A binder for this DUF736 domain-containing protein from Rhizobium faces a chemically mixed site. Its strands and loops place hydrophobic side chains among charged ones and exposed backbone. Covering the oily parts is generally favorable, but any polar group that loses its water along the way needs a new partner.

The target sequence: MTTIGKFKKSNNNAFSGGIFTVELQSSDVHIIPFSTPVSANAPSHRVIVGGVEIGVAWTRLAPKDGHYLRLDLDEPSFAAPIYADLFKDQIGEGFTLVLARGATPQGGG

The starting binder, a nanobody (VHH): QVQLVESGGGLVQAGGSLRLSCAASGLTFSNYNTGWFRQAPGKEREFVAAIFTDGSTYYADSVKGRFTISRDNSKNTQYLQMNSLKPEDTAVYYCAADVPDSYYSYGSILYWGQGTQVTVSS

Computed backbone of the complex, before any changes:
Amino acid sequence: MTTIGKFKKSNNNAFSGGIFTVELQSSDVHIIPFSTPVSANAPSHRVIVGGVEIGVAWTRLAPKDGHYLRLDLDEPSFAAPIYADLFKDQIGEGFTLVLARGATPQGGG
Amino acid sequence: QVQLVESGGGLVQAGGSLRLSCAASGLTFSNYNTGWFRQAPGKEREFVAAIFTDGSTYYADSVKGRFTISRDNSKNTQYLQMNSLKPEDTAVYYCAADVPDSYYSYGSILYWGQGTQVTVSS
């Protein structure tokens, strides 16, 4: 697992922190909940970097912490979308953003 | 279409018990990570419990030891047994289902039920 960011949870289920990859280097990242889901399958949060929305996040279930946020980040300068998972740290009140393994490309399709 | 339908909510005195059920159609629970969330008025939705495809479980600290999640694959139904209920357990309880974390694709997400009200009086 590759750590690409660190966050703190703020008021009302929002997160603030930084993401540091080759494609994205910012300490001004906010993960902000939508006030009401549009549908059962709608994302739960939007992801804002430097005031610009570059992605969304979904609430997911996982054995480690019971649940986590999956971020789907895509911006025109990226070679490919960045998928990452936000997990609560075992110690302290922080959260760690971990690069998620992407889908394996379909057989040369 | 996927439907998750909760039942078993109601009014119960503190110290009492309730068993919530969530029946699924349009998906097979045994292939999903599933669980329960709850939301009290004016508060954010919070995680309660989950049961995973391998049968392992996870509980929020506030309910550990009092609540038990289980699944009956033959009925395509998950359950939340809630014992030693407290007034702070009062909330709408939502069933949730999510794909296993073995493949990432754009738009793959958690499914939600419509919720069932649980009210715990003192």
């Amino acid at each position: 697992m590759t750590t690409i960011g660190k966050f703190k949870k703020s008021n009302n289920n929002a997160f603030s922190g930084g993401i540091f990859t080759v494609e994205l280097q910012s300490s001004d990242v906010h993960i902000i909940p939508f006030s009401t889901p549009v549908s059962a399958n709608a994302p739960s949060h939007r992801v804002i970097v430097g005031g610009v929305e570059i992605g969304v996040a979904w609430t997911r279930l996982a054995p480690k912490d019971g649940h986590y946020l999956r971020l789907d980040l895509d911006e025109p300068s990226f070679a490919a979308p960045i998928y990452a998972d936000l997990f609560k740290d075992q110690i302290g009140e922080g959260f760690t953003l971990v690069l998620a393994r992407g889908a394996t490309p379909q057989g040369g399709g | 279409q996927v439907q998750l339908v909760e039942s078993g909510g109601g009014l119960v005195q503190a110290g009492g018990s309730l068993r919530l059920s969530c029946a699924a159609s349009g998906l097979t629970f045994s292939n999903y990570n599933t669980g329960w969330f709850r939301q009290a008025p004016g508060k954010e939705r919070e995680f309660v419990a989950a049961i995973f495809t391998d049968g392992s479980t996870y509980y929020a600290d506030s309910v550990k030891g009092r609540f038990t999640i289980s699944r009956d694959n033959s009925k395509n139904t998950q359950y939340l047994q809630m014992n030693s209920l407290k007034p702070e357990d009062t909330a709408v309880y939502y069933c949730a289902a999510d794909v296993p974390d073995s493949y990432y694709s754009y738009g793959s997400i958690l499914y939600w039920g419509q919720g069932t009200q649980v009210t715990v009086s003192s």

Numbering runs sequentially along each chain and follows no antibody scheme. All structures and outcomes here are computed, and none has been checked by experiment. Each candidate is made from, and compared with, the working design, meaning the best one so far.

## Candidate 1: positions 96, 98 and 106

The edits p.Ala96Phe, p.Asp98Tyr and p.Tyr106Arg all lie in CDR3, the binder's third binding loop. Asp98 forms a salt bridge with target Arg60 and a hydrogen bond to the backbone of target Leu61. Tyr106 grazes target Tyr83, and Ala96 has no lasting contact.

This candidate is predicted to bind worse, and it cannot be placed reliably on the target. Removing an acid and adding a base near target arginines may be unfavorable, though the added bulk could also matter.

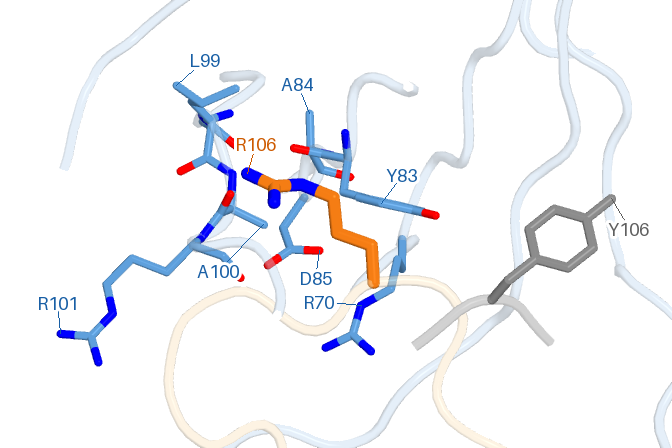
The edit p.Tyr106Arg is overlaid on the earlier pose near target Arg70, Tyr83 and Asp85, with the old side chain gray, the new one orange and target residues blue. Only one of the repeated predictions is pictured each time, with dashes for its possible hydrogen bonds; the discussion ignores those that don't recur across predictions.

## Candidate 2: position 105

With p.Ser105Leu, a CDR3 serine that makes no regular contact with the target becomes larger and hydrophobic.

Computed binding goes down. The modelled complex is uncertain, and contacts offer no explanation.

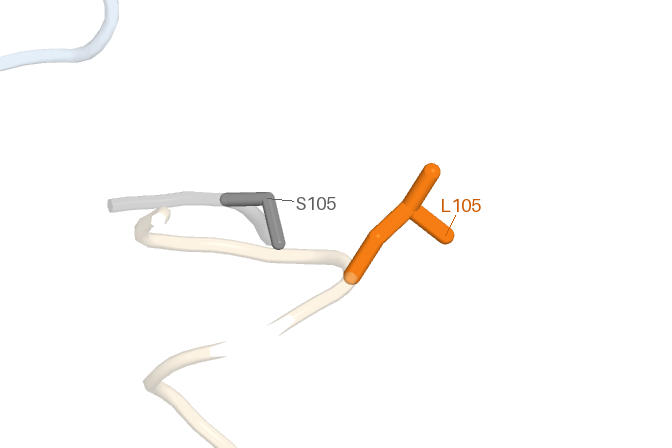
The edit p.Ser105Leu is overlaid on the earlier pose, with no target residue near enough to draw.

## Candidate 3: position 98

The edit p.Asp98Asn keeps the shape of the side chain that meets target Arg60 and Leu61 but removes its charge.

The result is a poorer predicted binder, with no dependable arrangement of the complex. A reasonable inference is that losing negative charge from this part of the binder weakens its attraction to the target.

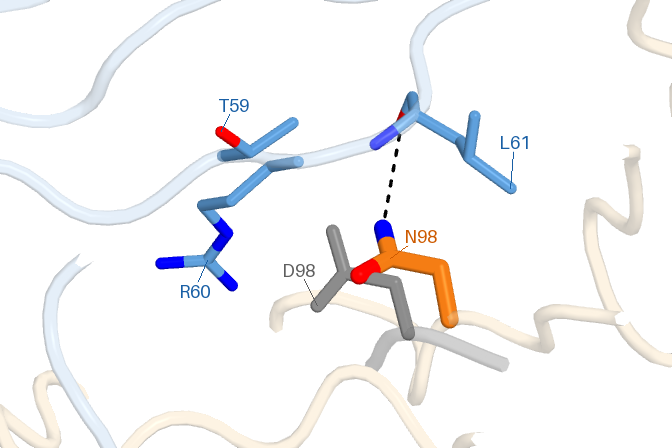
The edit p.Asp98Asn appears beside target Thr59, Arg60 and Leu61.

## Candidate 4: position 104

In CDR3, p.Tyr104Phe removes the hydroxyl from a ring that has no consistent target partner.

The candidate comes out behind in the prediction. Its placement is unresolved, and no lost contact accounts for the drop.

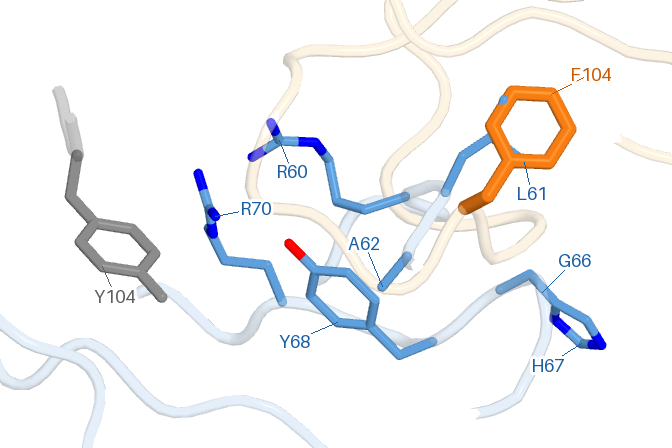
The edit p.Tyr104Phe is overlaid on the earlier pose near target Arg60, Tyr68 and Arg70.

## Candidate 5: position 109

The edit p.Ile109Val trims one carbon from a CDR3 side chain resting against target Asn41.

Computed binding is about the same, so the starting sequence remains the working design. Val109 still reaches Asn41, and binder Phe52 gains contact with target Gly66. The extra carbon seems to matter little here.

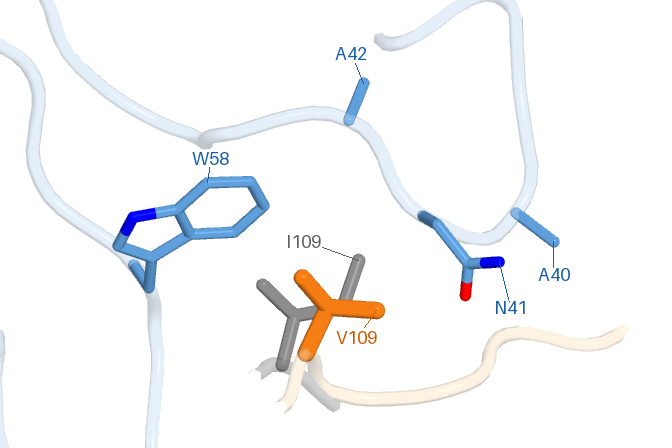
The edit p.Ile109Val is shown with target Ala40, Asn41, Ala42 and Trp58.

## Candidate 6: position 52

In CDR2, p.Phe52Trp enlarges a ring that lies against target Leu61, Ala62 and Pro63.

Predicted binding is worse, and no trustworthy pose emerges. The larger indole may not fit against this stretch of the target.

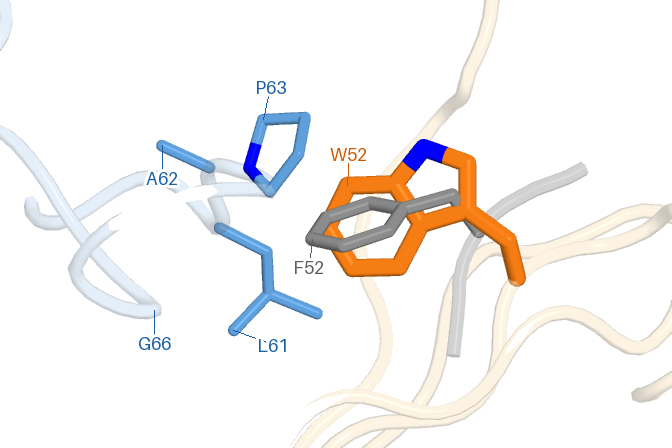
The edit p.Phe52Trp faces target Leu61, Ala62, Pro63 and Gly66.

## Candidate 7: positions 58, 101 and 106

This candidate combines p.Tyr58Arg, p.Asp101Gly and p.Tyr106Glu. Tyr58 in CDR2 covers target Lys64, Asp65 and Gly66. In CDR3, Asp101 pairs with target Arg70 while sitting near the like charge of target Asp85, and Tyr106 brushes target Tyr83.

It is predicted to bind worse, and its new contacts cannot be read with confidence. Losing either the ring over the loop or the salt bridge could be responsible.

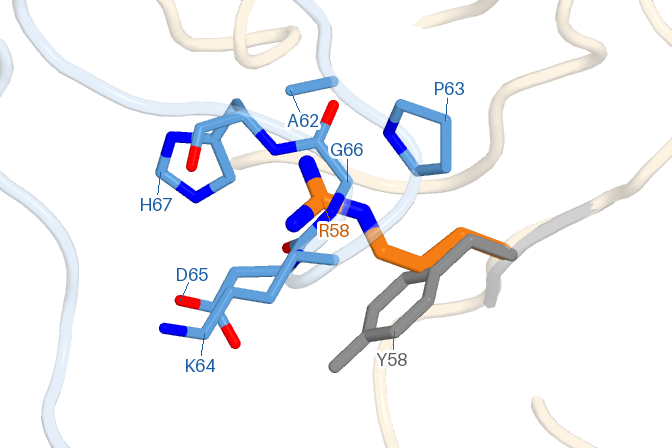
The edit p.Tyr58Arg is overlaid on the earlier pose beside target Ala62 through His67.

## Candidate 8: positions 104 and 110

Here p.Tyr104Arg accompanies p.Leu110Thr in CDR3. Tyr104 has no stable contact, whereas Leu110 sits against target Thr59 and Leu61.

The pair comes out behind in the prediction, with the binder's position left unclear. A short, polar threonine may cover that patch poorly, but its effect cannot be separated from the arginine's.

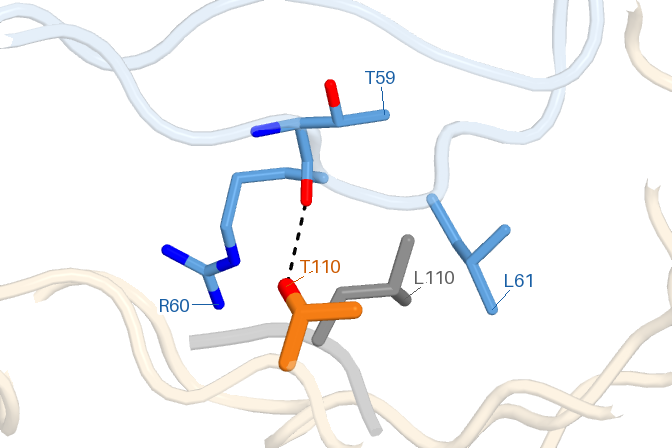
The edit p.Leu110Thr is drawn with target Thr59, Arg60 and Leu61.

## Candidate 9: position 110

The edit p.Leu110Ile keeps the size and hydrophobicity of the side chain on target Thr59 and Leu61, moving its branch toward the backbone.

Computed binding goes up, and this becomes the working design. Ile110 contacts Thr59, though no longer Leu61, and binder framework residue Trp112 now meets Thr59 too. The altered branching probably lets these neighbors fit around the threonine together.

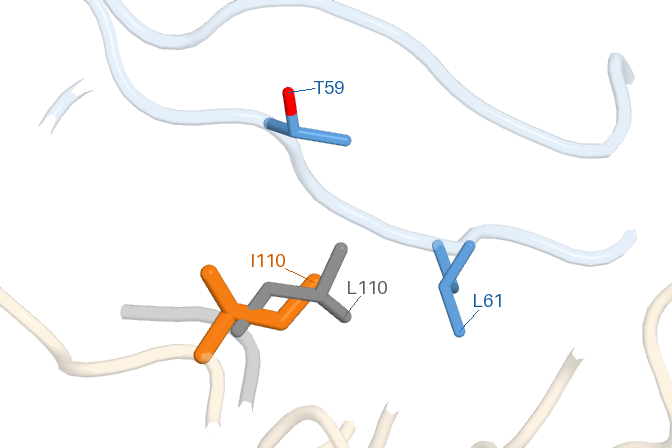
The edit p.Leu110Ile sits next to target Thr59 and Leu61.

## Candidate 10: positions 33 and 98

Now p.Asn33Asp in CDR1 joins p.Asp98Asn. In the working design both old residues hydrogen bond to the backbone of target Leu61, and Asp98 also pairs with target Arg60.

This is a better predicted binder, and both edits are carried forward. Asn98 loses the salt bridge but keeps its packing and backbone bond, while Asp33 only skims target Leu61 and Pro63. Binder Asp101 gains a hydrogen bond to target Tyr68, and binder Tyr106 reaches target Pro105.

Since p.Asp98Asn alone falls behind, Asp33 may compensate by restoring negative charge nearby. Ile110 is also present now, so that comparison is imperfect.

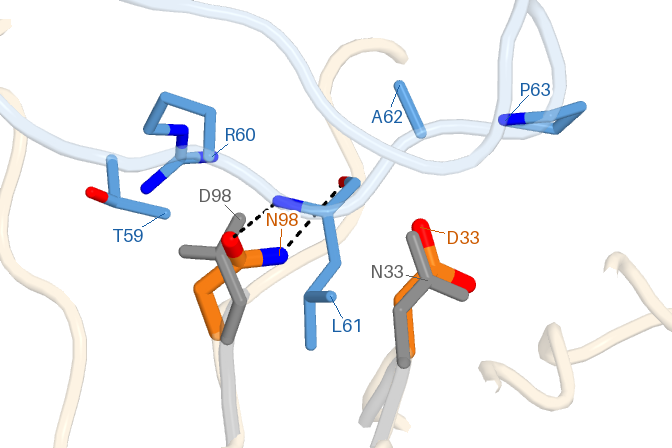
The edits p.Asp98Asn and p.Asn33Asp appear along target Thr59 through Pro63.

## Candidate 11: positions 52, 58 and 106

Three aromatic rings are replaced in p.Phe52Leu, p.Tyr58Ser and p.Tyr106Leu. Phe52 contacts target Ala62 and Pro63, Tyr58 target Asp65 and Gly66, and Tyr106 target Pro105.

Computed binding goes down. Leu52 retains Pro63, Ser58 hardly reaches the target loop, and Leu106 has no regular partner. Thinner coverage of the loop is a plausible cause, though no edit is isolated.

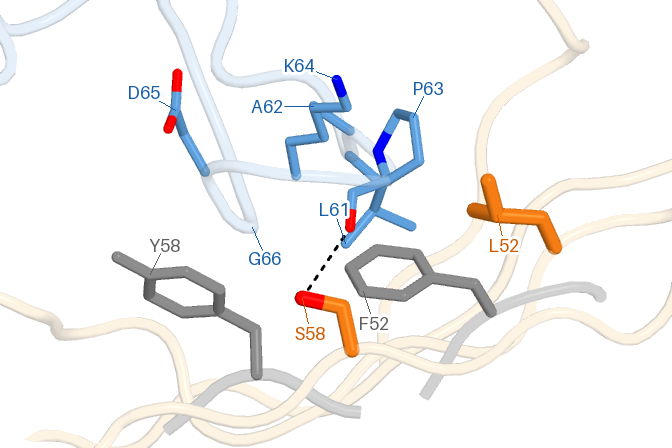
The edits p.Tyr58Ser and p.Phe52Leu are shown against target Leu61 through Gly66.

## Candidate 12: position 104

The edit p.Tyr104Ser removes a ring that now lightly touches target Arg70.

The prediction is essentially level, and the edit is not kept. Ser104 makes no lasting contact, and binder Tyr106 leaves target Pro105. In this background the ring at 104 appears dispensable.

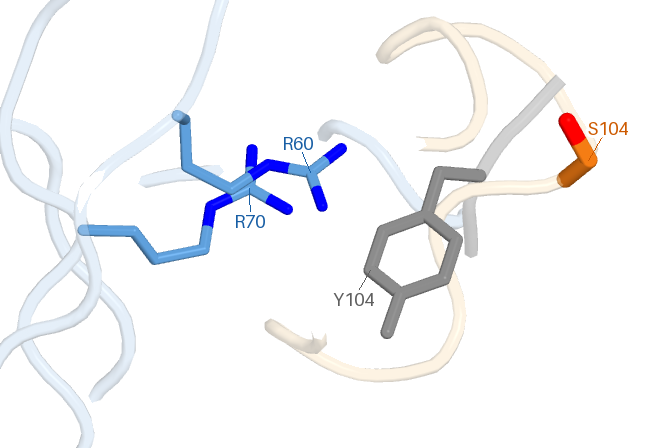
The edit p.Tyr104Ser is drawn near target Arg60 and Arg70.

## Candidate 13: positions 32, 58 and 98

The edits are p.Tyr32His, p.Tyr58Lys and p.Asn98Glu. Tyr32 in CDR1 has no steady partner, Tyr58 lies over target Asp65 and Gly66, and Asn98 engages target Arg60 and Leu61.

The candidate is predicted to bind far worse. Lys58 hydrogen bonds to the backbone of target Lys64 and Glu98 to that of Leu61, but the binder shifts. Target Arg60 loses its hydrogen bond with the binder's Val99 backbone and a salt bridge with binder Asp101. The longer side chain at 98 may push CDR3 out of register, although the other edits could contribute.

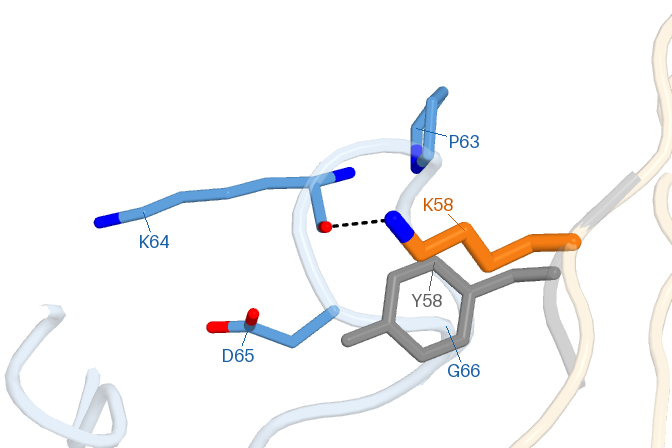
The edit p.Tyr58Lys lies beside target Pro63, Lys64, Asp65 and Gly66.

## Candidate 14: positions 52 and 105

This candidate pairs p.Phe52Gly with p.Ser105Leu. Phe52 rests on target Ala62 and Pro63, while Ser105 still lacks a regular contact.

It comes out ahead in the prediction and becomes the working design. Gly52 scarcely reaches Pro63, and Leu105 finds no steady partner. However, binder Asp33 and Tyr58 both close in on Pro63, and Tyr58 also meets target Lys64. Some contacts go, including a backbone hydrogen bond between binder Trp112 and target Ala40.

Removing the ring may let the target loop settle against its other neighbors. The glycine is not tested alone, so the gain belongs to the pair.

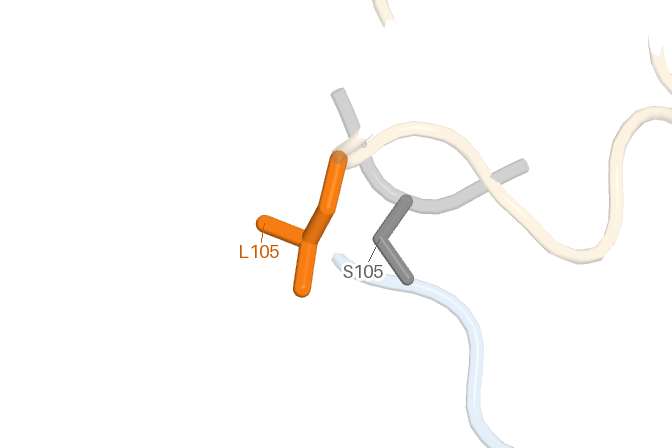
The edit p.Ser105Leu is shown with no target residue close enough to include.

## Candidate 15: positions 97 and 98

In CDR3, p.Ala97Thr comes with p.Asn98Ile. Ala97 just brushes target Leu61, and Asn98 hydrogen bonds to both target Arg60 and the Leu61 backbone.

Computed binding drops sharply, leaving no reliable model of the complex. Isoleucine's side chain cannot make those bonds, which is a likely cause, though threonine might also crowd the loop's base.

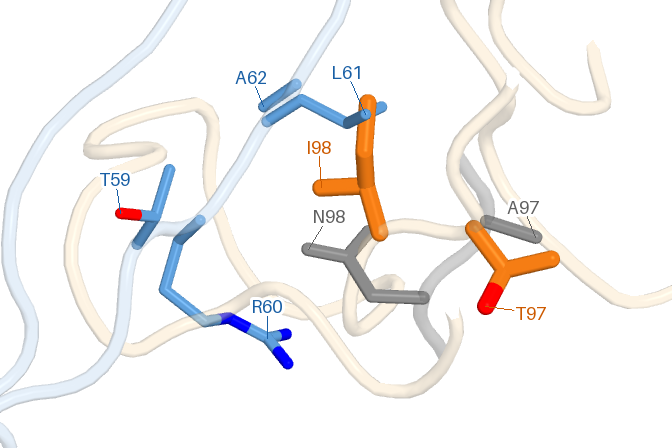
The edits p.Asn98Ile and p.Ala97Thr are overlaid on the earlier pose by target Thr59 through Ala62.

## Candidate 16: positions 102 and 108

The CDR3 edits p.Ser102Pro and p.Ser108Gly replace two serines. Ser102 grazes target Ala103, while Ser108 lies against target Trp58 and hydrogen bonds to target Asp72.

This is a much poorer predicted binder, and its placement is uncertain. Loss of the Ser108 hydroxyl may be costly, and either edit could reshape the loop.

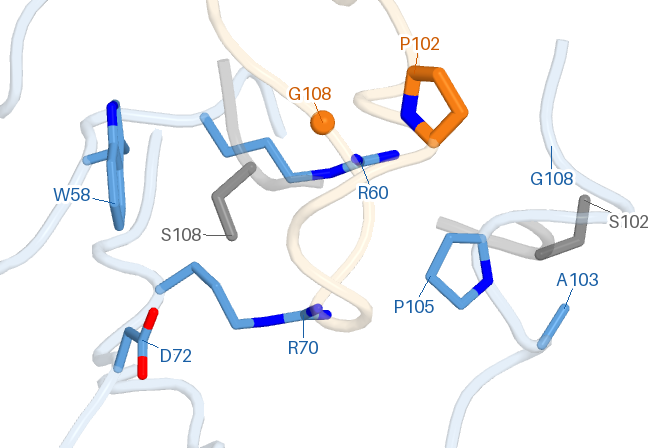
The edits p.Ser108Gly and p.Ser102Pro appear with target Trp58, Arg60, Asp72 and Ala103.

## Candidate 17: positions 103, 106 and 107

CDR3 receives p.Tyr103Gly, p.Tyr106Ala and p.Gly107Pro. Tyr103 has only a glancing contact with target Ala103, as does Gly107 with target Arg60 and Arg70. Tyr106 now has no stable partner.

The candidate is predicted to bind better, and all three edits are kept. The Pro107 backbone accepts a hydrogen bond from Arg60, Ala106 skims both arginines, and Gly103 stays free. Binder Leu105 now meets target Tyr83, while binder Asp101 lets go of target Tyr68. Proline may hold a useful loop shape that the smaller neighbors accommodate, but their shares are unknown.

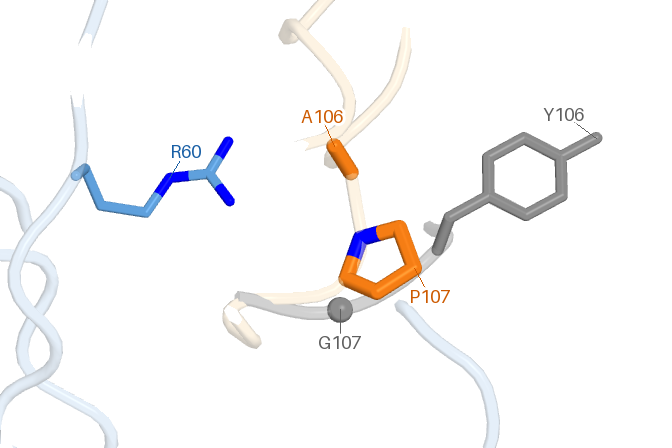
The edits p.Tyr106Ala and p.Gly107Pro are shown near target Arg60, with the old binder overlaid on the new pose.

## Candidate 18: positions 50 and 111

The edit p.Ala50Phe in CDR2 accompanies p.Tyr111Gly in CDR3. Ala50 is in faint contact with target Leu61, Ala62, Pro63 and Gly66, and Tyr111 leans on target Asn41.

The pair falls far behind in the prediction, without a credible pose. Phenylalanine may overfill a tight space, glycine may give up useful packing, or both.

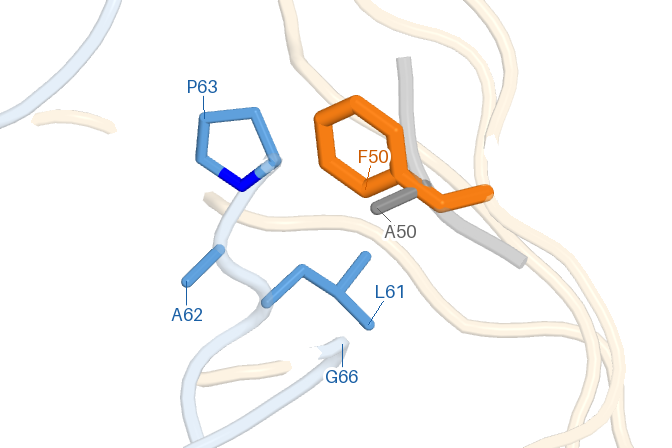
The edit p.Ala50Phe faces target Leu61, Ala62, Pro63 and Gly66.

## What this target wants

Candidate 17 is the best design overall and is predicted to bind far better than the start, with a confidently modelled interface. It carries p.Asn33Asp, p.Phe52Gly, p.Asp98Asn, p.Tyr103Gly, p.Ser105Leu, p.Tyr106Ala, p.Gly107Pro and p.Leu110Ile.

Its sequence: QVQLVESGGGLVQAGGSLRLSCAASGLTFSNYDTGWFRQAPGKEREFVAAIGTDGSTYYADSVKGRFTISRDNSKNTQYLQMNSLKPEDTAVYYCAANVPDSGYLAPSIIYWGQGTQVTVSS

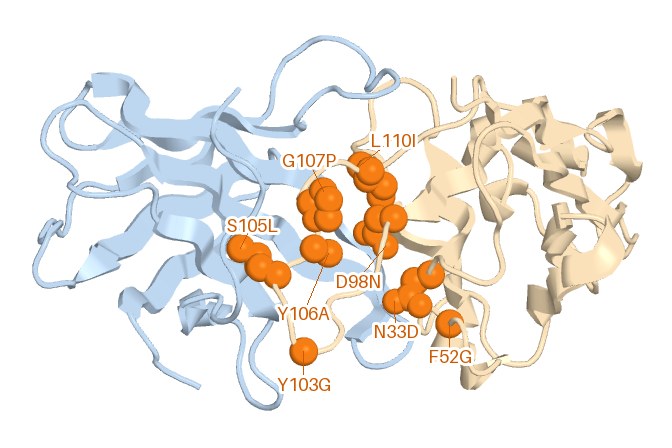
The whole final complex shows the target in pale blue and the binder in pale orange, with side chains that differ from the start as orange spheres.

The predictions favor a polar center around target Arg60 and the Leu61 backbone. Binder position 98 suits a short hydrogen-bonding side chain, either aspartate or, with Asp33 present, asparagine. The binder backbone at 99, 107 and 109 also engages Arg60. Alongside, binder Asp101 pairs with target Arg70, and binder Ser108 bonds to target Asp72.

Around that center, they favor well-fitted hydrophobic and aromatic side chains. Binder Phe37, Ile110 and Trp112 cover the patch formed by target Thr59 and Leu61. Binder Tyr58 spans target Pro63 to Gly66, with binder Phe47 against target Gly66 and His67, while binder Ile109 and Tyr111 meet target Asn41. Small residues at binder positions 52, 103 and 106, leucine at 105 and proline at 107 are supported only in combination.

The predictions argue against tryptophan at binder position 52. Less directly, because those edits come in groups, they disfavor bulk at 50, longer or nonpolar residues at 98, threonine at 110, and removing Tyr58, Ser108 or Tyr111. Context matters throughout, since p.Asp98Asn and p.Ser105Leu each lower computed binding alone, yet both belong to the best predicted binder.